# Replacements in a nanobody against a Microscillaceae Nudix hydrolase

The target was a Nudix hydrolase domain-containing protein from Microscillaceae.

Target sequence: MPPNFRLKAFCLLLRDNQMLLSKHFDKNRNDYFVRPLGGTVEFQERSEDTLRREINEEIGAEIIEPQLVTVMEDIFDYRGEPYHDVVFLYHAKFADASWYQKDDIVCTEMDGAVFPTYWLSLEEIKENGYRLVPDGLEAVLKNTLLS

Starting nanobody, numbered sequentially along the chain: QVQLVESGGGLVQAGDSLRLSCAASGRSPEIVASAWFRQAPGKEREFVAAIQYLDEATYYADSVRGRFTISKDNAKNTVNLRMNSLKSEDTAIYYCAARTTLLKGDLSLPSAYDYWGQGTQVTVSS

Structure prediction before any mutation:
């Protein structure tokens, strides 16, 4: 299996103290992890356009005002395979504000895989024992704002 | 578009307490931080307190630390300022402000905020 180098675009969608996160099971670790919506940047695609495409494909929503927060590296093993991701982390808003009132959004990926999504606070992630990915995301969020 | 409406101002005696409330009207879930500023006659608008929504971190001007408390009520979609041990120098128009951009910024500066309320008067008599 060749090494997996990927460019990813992930979207922070925020409601009060909550982030919209998809929930996934890692059978090798026997735990759940949660991550922002988004996906792989395709050949000749700008990461901002990836963000718009993936959010529309996954949940059927339109986003506006994407702003690049930072770029992260995420190096991990998943299902026995090594990954090296460069993650473009964006903050964006829903064009249709009714999306902020939805609590049972289902994420459908292009391969047909279906994942539940949840509005989760940092405290709720911890209380449920979920792993927040990419690793280091919580620290990045805390370091993004200054008082 | 975000609209902010302050309430709870009034005339009180020194040593009293007062609670200000800032309601975000309509659908304004894109707010990531809120703050209170105040402006006394003849003075510049000054920072009072701020709350960052994601981690619920709070920030206070030195002049109010220990006396004022900022909090967020997610059910009511309000940001509140509880003001204890009021002094005559707390007399001012109090403004609610909201930030919708998740970028680095100094939350004590008015330029960090995109939306502003019309203000509510607090008068502390001795």

All structures and binding outcomes here were predicted by computer, and none was measured.

1. The first design made two replacements in the nanobody, D55Y in CDR2 and K104P in CDR3. Set against the starting sequence, which was the initial reference, it was predicted to bind better. D55 had only grazed the target's L122 and K142. Y55 packed against L122, L141, K142, L145 and L146, and hydrogen-bonded to the backbone of E138 and K142. Tyrosine plausibly suited this largely helical patch because its ring can cover leucines while its hydroxyl reaches backbone atoms. At position 104, lysine's contact with the target's L146 gave way to proline's with T144. Since the replacements came together, neither could take sole credit. Both were carried into the new reference.

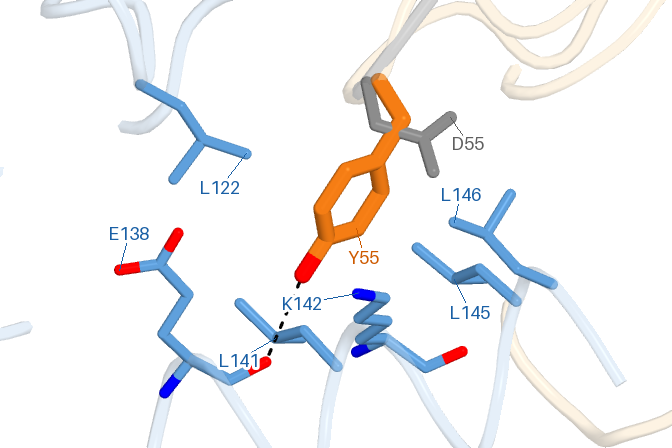
D55Y beside the target's L122, E138, L141, K142, L145 and L146, with the old side chain in gray, the new one in orange and target residues in blue. In every panel, a dashed line is a polar contact in that particular model; the text counts only contacts that most of the models share.

2. With Y55K in CDR2, the nanobody ended up binding far worse than the reference in the prediction. No reliable bound arrangement emerged, so there were no lysine contacts to inspect. Lysine is long, but it lacks the flat face that tyrosine had laid on the target's leucines, and its positive charge may have been unwelcome near the target's K142. The reference kept Y55.

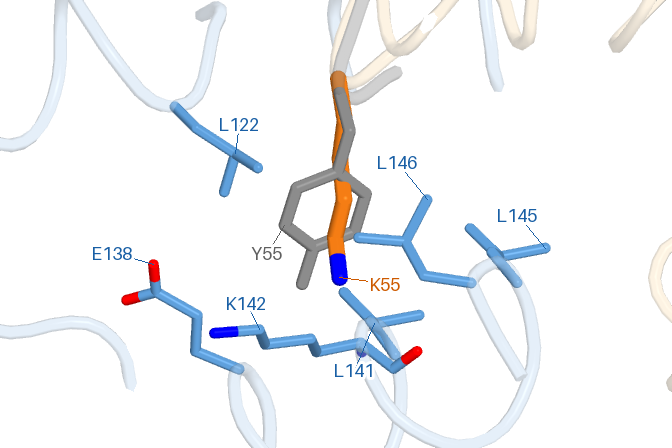
Y55K laid onto the reference's pose, with the target's L122, E138, L141, K142, L145 and L146.

3. For Y53S, also in CDR2, the expected binding was on par with the reference's. Serine packed against the target's D16, as tyrosine had. Elsewhere, the nanobody's P29 gained a backbone-to-backbone hydrogen bond with D16, while its E56 lost a hydrogen bond to the target's N17. The aromatic ring appeared dispensable here, since a small polar side chain could meet the same loop residue. With no clear gain, Y53 stayed.

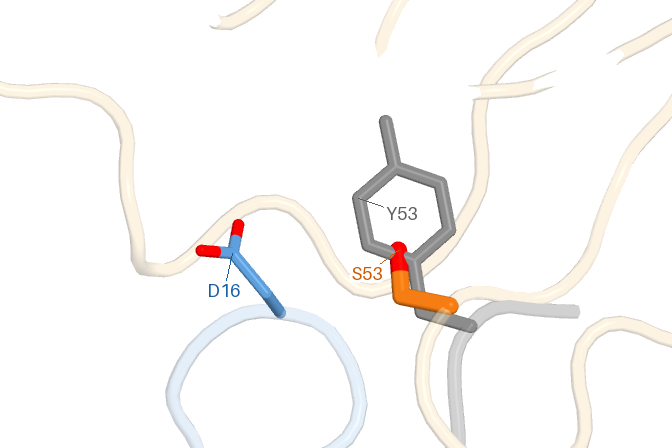
Y53S next to the target's D16.

4. With Y55N, the modelled nanobody held the target far less firmly, and its placement became uncertain. Asparagine can form hydrogen bonds, but it is short and polar. It probably could neither cover the target's L122, L141, L145 and L146 nor reach the backbone that tyrosine had bonded to. The reference was unchanged.

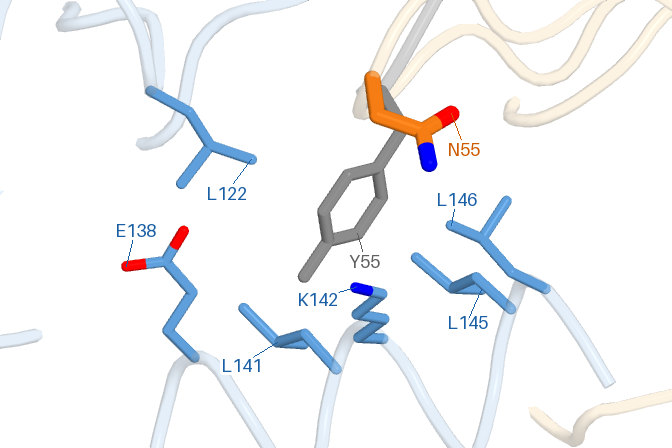
Y55N superimposed on the reference's pose, among the target's L122, E138, L141, K142, L145 and L146.

5. This design paired L54I and Y59K in CDR2, and its predicted binding was far inferior to the reference's. L54 had packed on the target's M19, L122 and L145, whereas I54 touched L14, N17 and L122. Y59 had only brushed L145 and L146, and K59 made no lasting contact. The nanobody's Y55 also changed partners, gaining packing on E138 but losing L145, L146 and its hydrogen bond to the K142 backbone. Isoleucine branches closer to the main chain than leucine does, which may have disturbed the neighbouring tyrosine, but Y59K could also have been responsible. Neither replacement was kept.

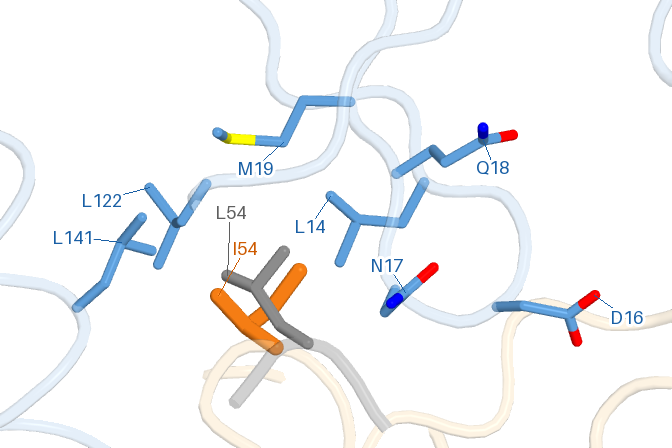
L54I with the target's L14, D16, N17, Q18, M19, L122 and L141.

6. As for Y55Q, computed binding came out far worse, with no dependable position for the nanobody on the target. Glutamine reaches further than asparagine and carries the same amide, yet the extra length did not help. Hydrogen-bonding ability alone seemed a poor substitute for tyrosine's broad contact with the target's leucines. Y55 remained.

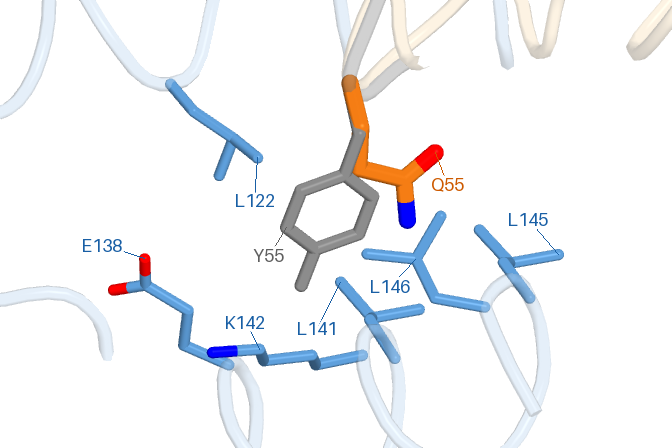
Y55Q placed on the reference's pose, alongside the target's L122, E138, L141, K142, L145 and L146.

7. For L102V in CDR3, binding was expected to be stronger than the reference's. Leucine had packed on the target's L14, V69, H91 and L145, while valine retained only H91 and L145. Its neighbours in the nanobody made up ground: T100 gained a hydrogen bond from its backbone to the target's K93, and T101 gained one to Q67. Meanwhile, the nanobody's L54 lost contact with M19. The smaller hydrophobic side chain may have let CDR3 settle more favorably against the target's strands, a reminder that a residue can touch less while the loop around it fits better. This design became the reference.

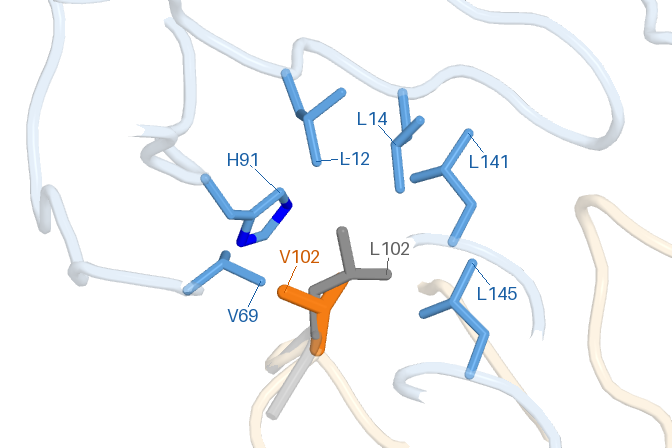
L102V near the target's L12, L14, V69, H91, L141 and L145.

8. With Q52G in CDR2, the nanobody was predicted to grip the target far less firmly. Q52 had packed against the target's L145 and L146, and the glycine design could not be placed with confidence. Removing the side chain presumably uncovered part of that hydrophobic patch. Glycine's flexibility may also have loosened the loop that carried L54 and Y55. Q52 was retained.

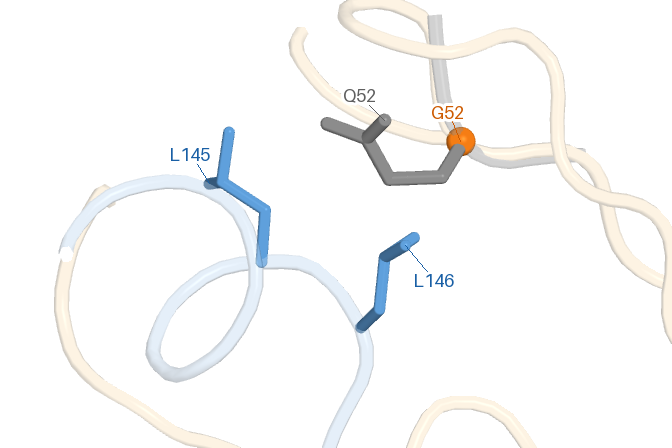
Q52G overlaid on the reference's pose, beside the target's L145 and L146.

9. The next design combined E56I in CDR2 with V102S in CDR3. Against the reference, its modelled binding was far inferior, and no convincing complex emerged. E56 had rested on the target's N17, and V102 on H91 and L145. One replacement put a hydrophobic group beside a polar loop residue, and the other put a small polar group where valine had supplied hydrophobic packing. Either could have hurt, and this design could not separate them. Both were dropped.

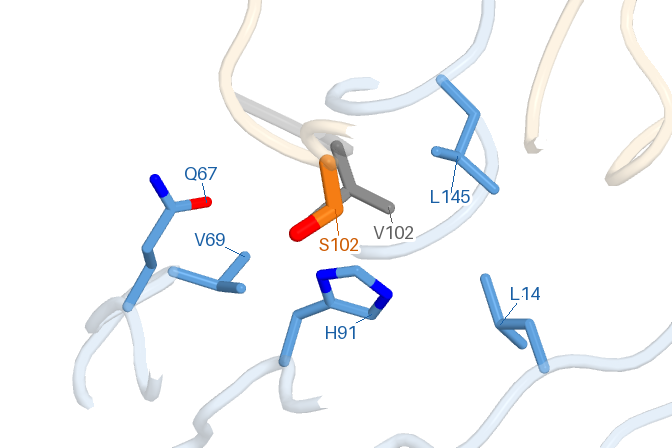
V102S laid onto the reference's pose, with the target's L14, Q67, V69, H91 and L145.

10. With Y55V, predicted binding ended up far worse. Valine still packed on the target's K142 and L146, but it did not reach L122, L141 or L145, and it had no hydroxyl for the backbone hydrogen bonds. The nanobody's L54 picked up M19 and L141 while losing L122. Being hydrophobic was apparently not enough at position 55, which seemed to need tyrosine's size and reach as well. The reference stood.

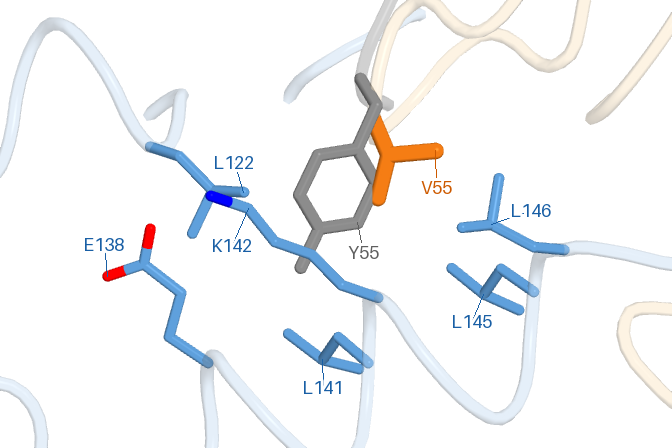
Y55V among the target's L122, E138, L141, K142, L145 and L146.

11. For Y55G, the expected binding was far weaker than the reference's. Tyrosine's packing and hydrogen bonds were gone, leaving only a glancing contact with the target's L122. The rest of CDR2 rearranged: Q52 lost the target's L146, L54 traded N17 and Q18 for L141, and Y59 picked up L146. The nanobody's E56 also came close to the target's E123, pairing like charges. This suggested that the tyrosine helped position the whole loop, and it stayed in the reference.

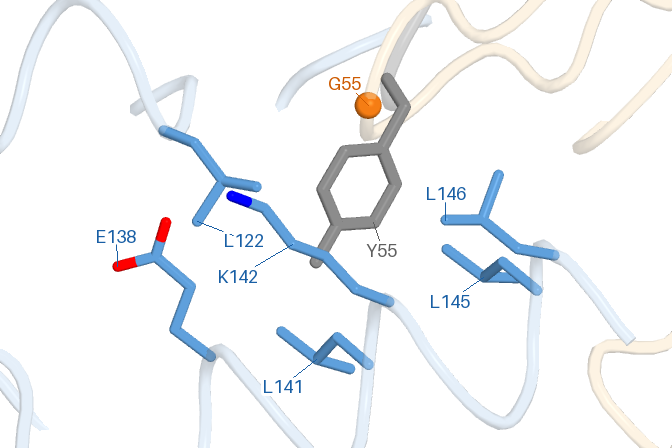
Y55G with the target's L122, E138, L141, K142, L145 and L146.

12. With V102H in CDR3, the computed hold on the target was far less firm. The prediction did not settle on a trustworthy arrangement. Valine had sat against the target's H91 and L145, where leucine had also been accommodated. Histidine's rigid, polar ring was probably a poor match in both shape and chemistry for a site that had accepted those aliphatic side chains. V102 was kept.

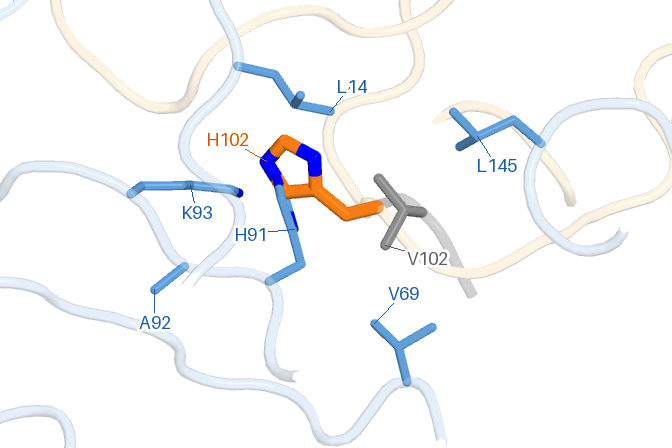
V102H superimposed on the reference's pose, near the target's L14, V69, H91, A92, K93 and L145.

13. Compared with the reference, the L54T design was predicted to be a far inferior binder. In CDR2, L54 had spanned the target's N17 and Q18 on one hand and L122 and L145 on the other. With threonine, the binding geometry was unresolved. Threonine is shorter and more polar, and like the isoleucine tried earlier alongside Y59K, it branches at the beta carbon. Both results were consistent with a need for leucine's particular shape, although only this one isolated the position. L54 stayed.

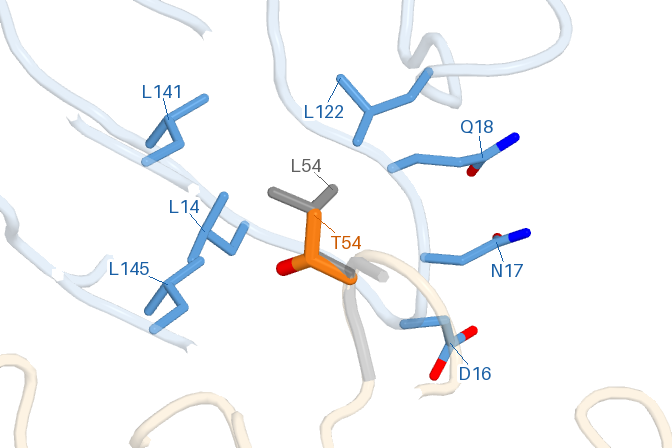
L54T placed on the reference's pose, with the target's L14, D16, N17, Q18, L122, L141 and L145.

14. As for Y53T in CDR2, the nanobody ended up with far worse modelled binding. Threonine still packed on the target's D16, and the nanobody's L54 regained M19. In CDR3, however, the hydrogen bonds from the T100 backbone to the target's K93 and from T101 to Q67 disappeared. The local contacts did not explain so large a drop. Since serine had been tolerated in an earlier reference, small size was an unlikely cause, and threonine's beta branch may instead have strained the loop. The reference kept Y53.

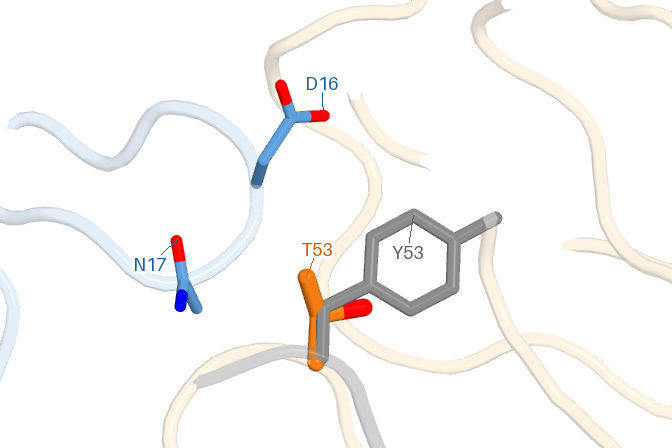
Y53T beside the target's D16 and N17.

15. For P29F in CDR1, binding was expected to be stronger than the reference's. Proline had packed on the target's Y100, and phenylalanine reached both Y100 and A97 in a helical stretch. The nanobody's R27 gained hydrogen bonds to the backbone of the target's F94 and A95, and its E30 formed a salt bridge with K93. The larger ring plausibly covered this surface better, and removing proline's backbone restraint may have helped its neighbours find partners. P29F was carried forward.

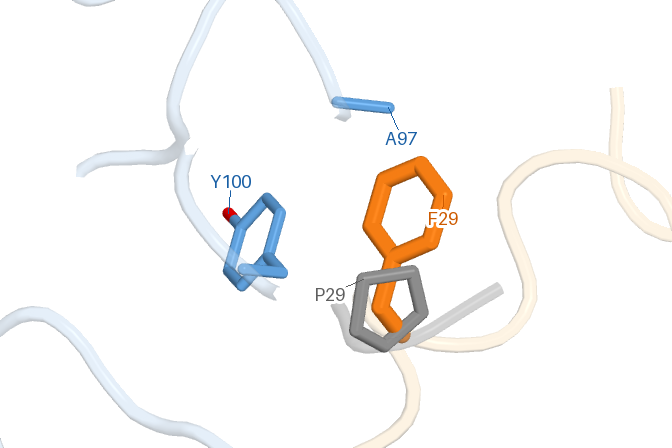
P29F against the target's A97 and Y100.

That design was the best overall. It carried P29F, D55Y, L102V and K104P, and was predicted to bind far better than the starting nanobody, with a confidently modelled interface.

Final sequence: QVQLVESGGGLVQAGDSLRLSCAASGRSFEIVASAWFRQAPGKEREFVAAIQYLYEATYYADSVRGRFTISKDNAKNTVNLRMNSLKSEDTAIYYCAARTTVLPGDLSLPSAYDYWGQGTQVTVSS

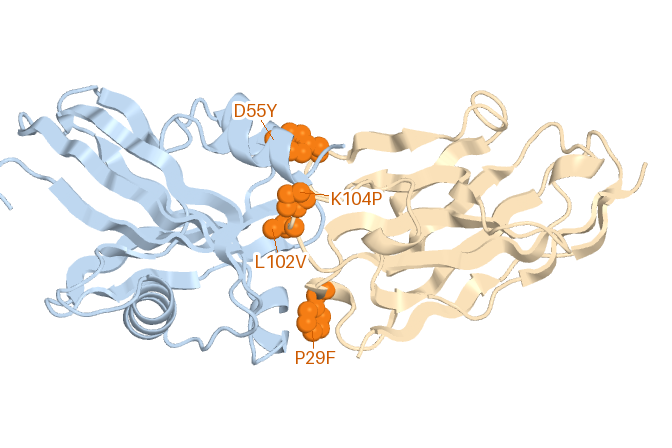
The whole final complex, with the target in pale blue, the nanobody in pale orange and the side chains that differ from the start as orange spheres.

For this target, the predictions favored covering the patch of L122, L141, L145 and L146 with CDR2. The best arrangement had tyrosine at nanobody position 55, packing broadly and bonding to the target's backbone, with leucine at 54 and glutamine at 52. In CDR3, a compact hydrophobic valine at 102 suited the target's H91 and L145. In CDR1, phenylalanine at 29 suited its A97 and Y100.

Polar contacts surrounded this packing. The nanobody's R27 bonded to the target's backbone, E30 and T100 engaged K93, T101 met Q67, E56 met N17, and the framework's K72 formed a salt bridge with D16. These were not tested individually, and E30 also lay near the like-charged E65 of the target.

The predictions argued against lysine, asparagine, glutamine, valine or glycine at nanobody position 55, glycine at 52, and histidine at 102. They also disfavored threonine at 54 and at 53, although 53 tolerated serine. L54I with Y59K and E56I with V102S were disfavored as pairs, with the individual blame unresolved.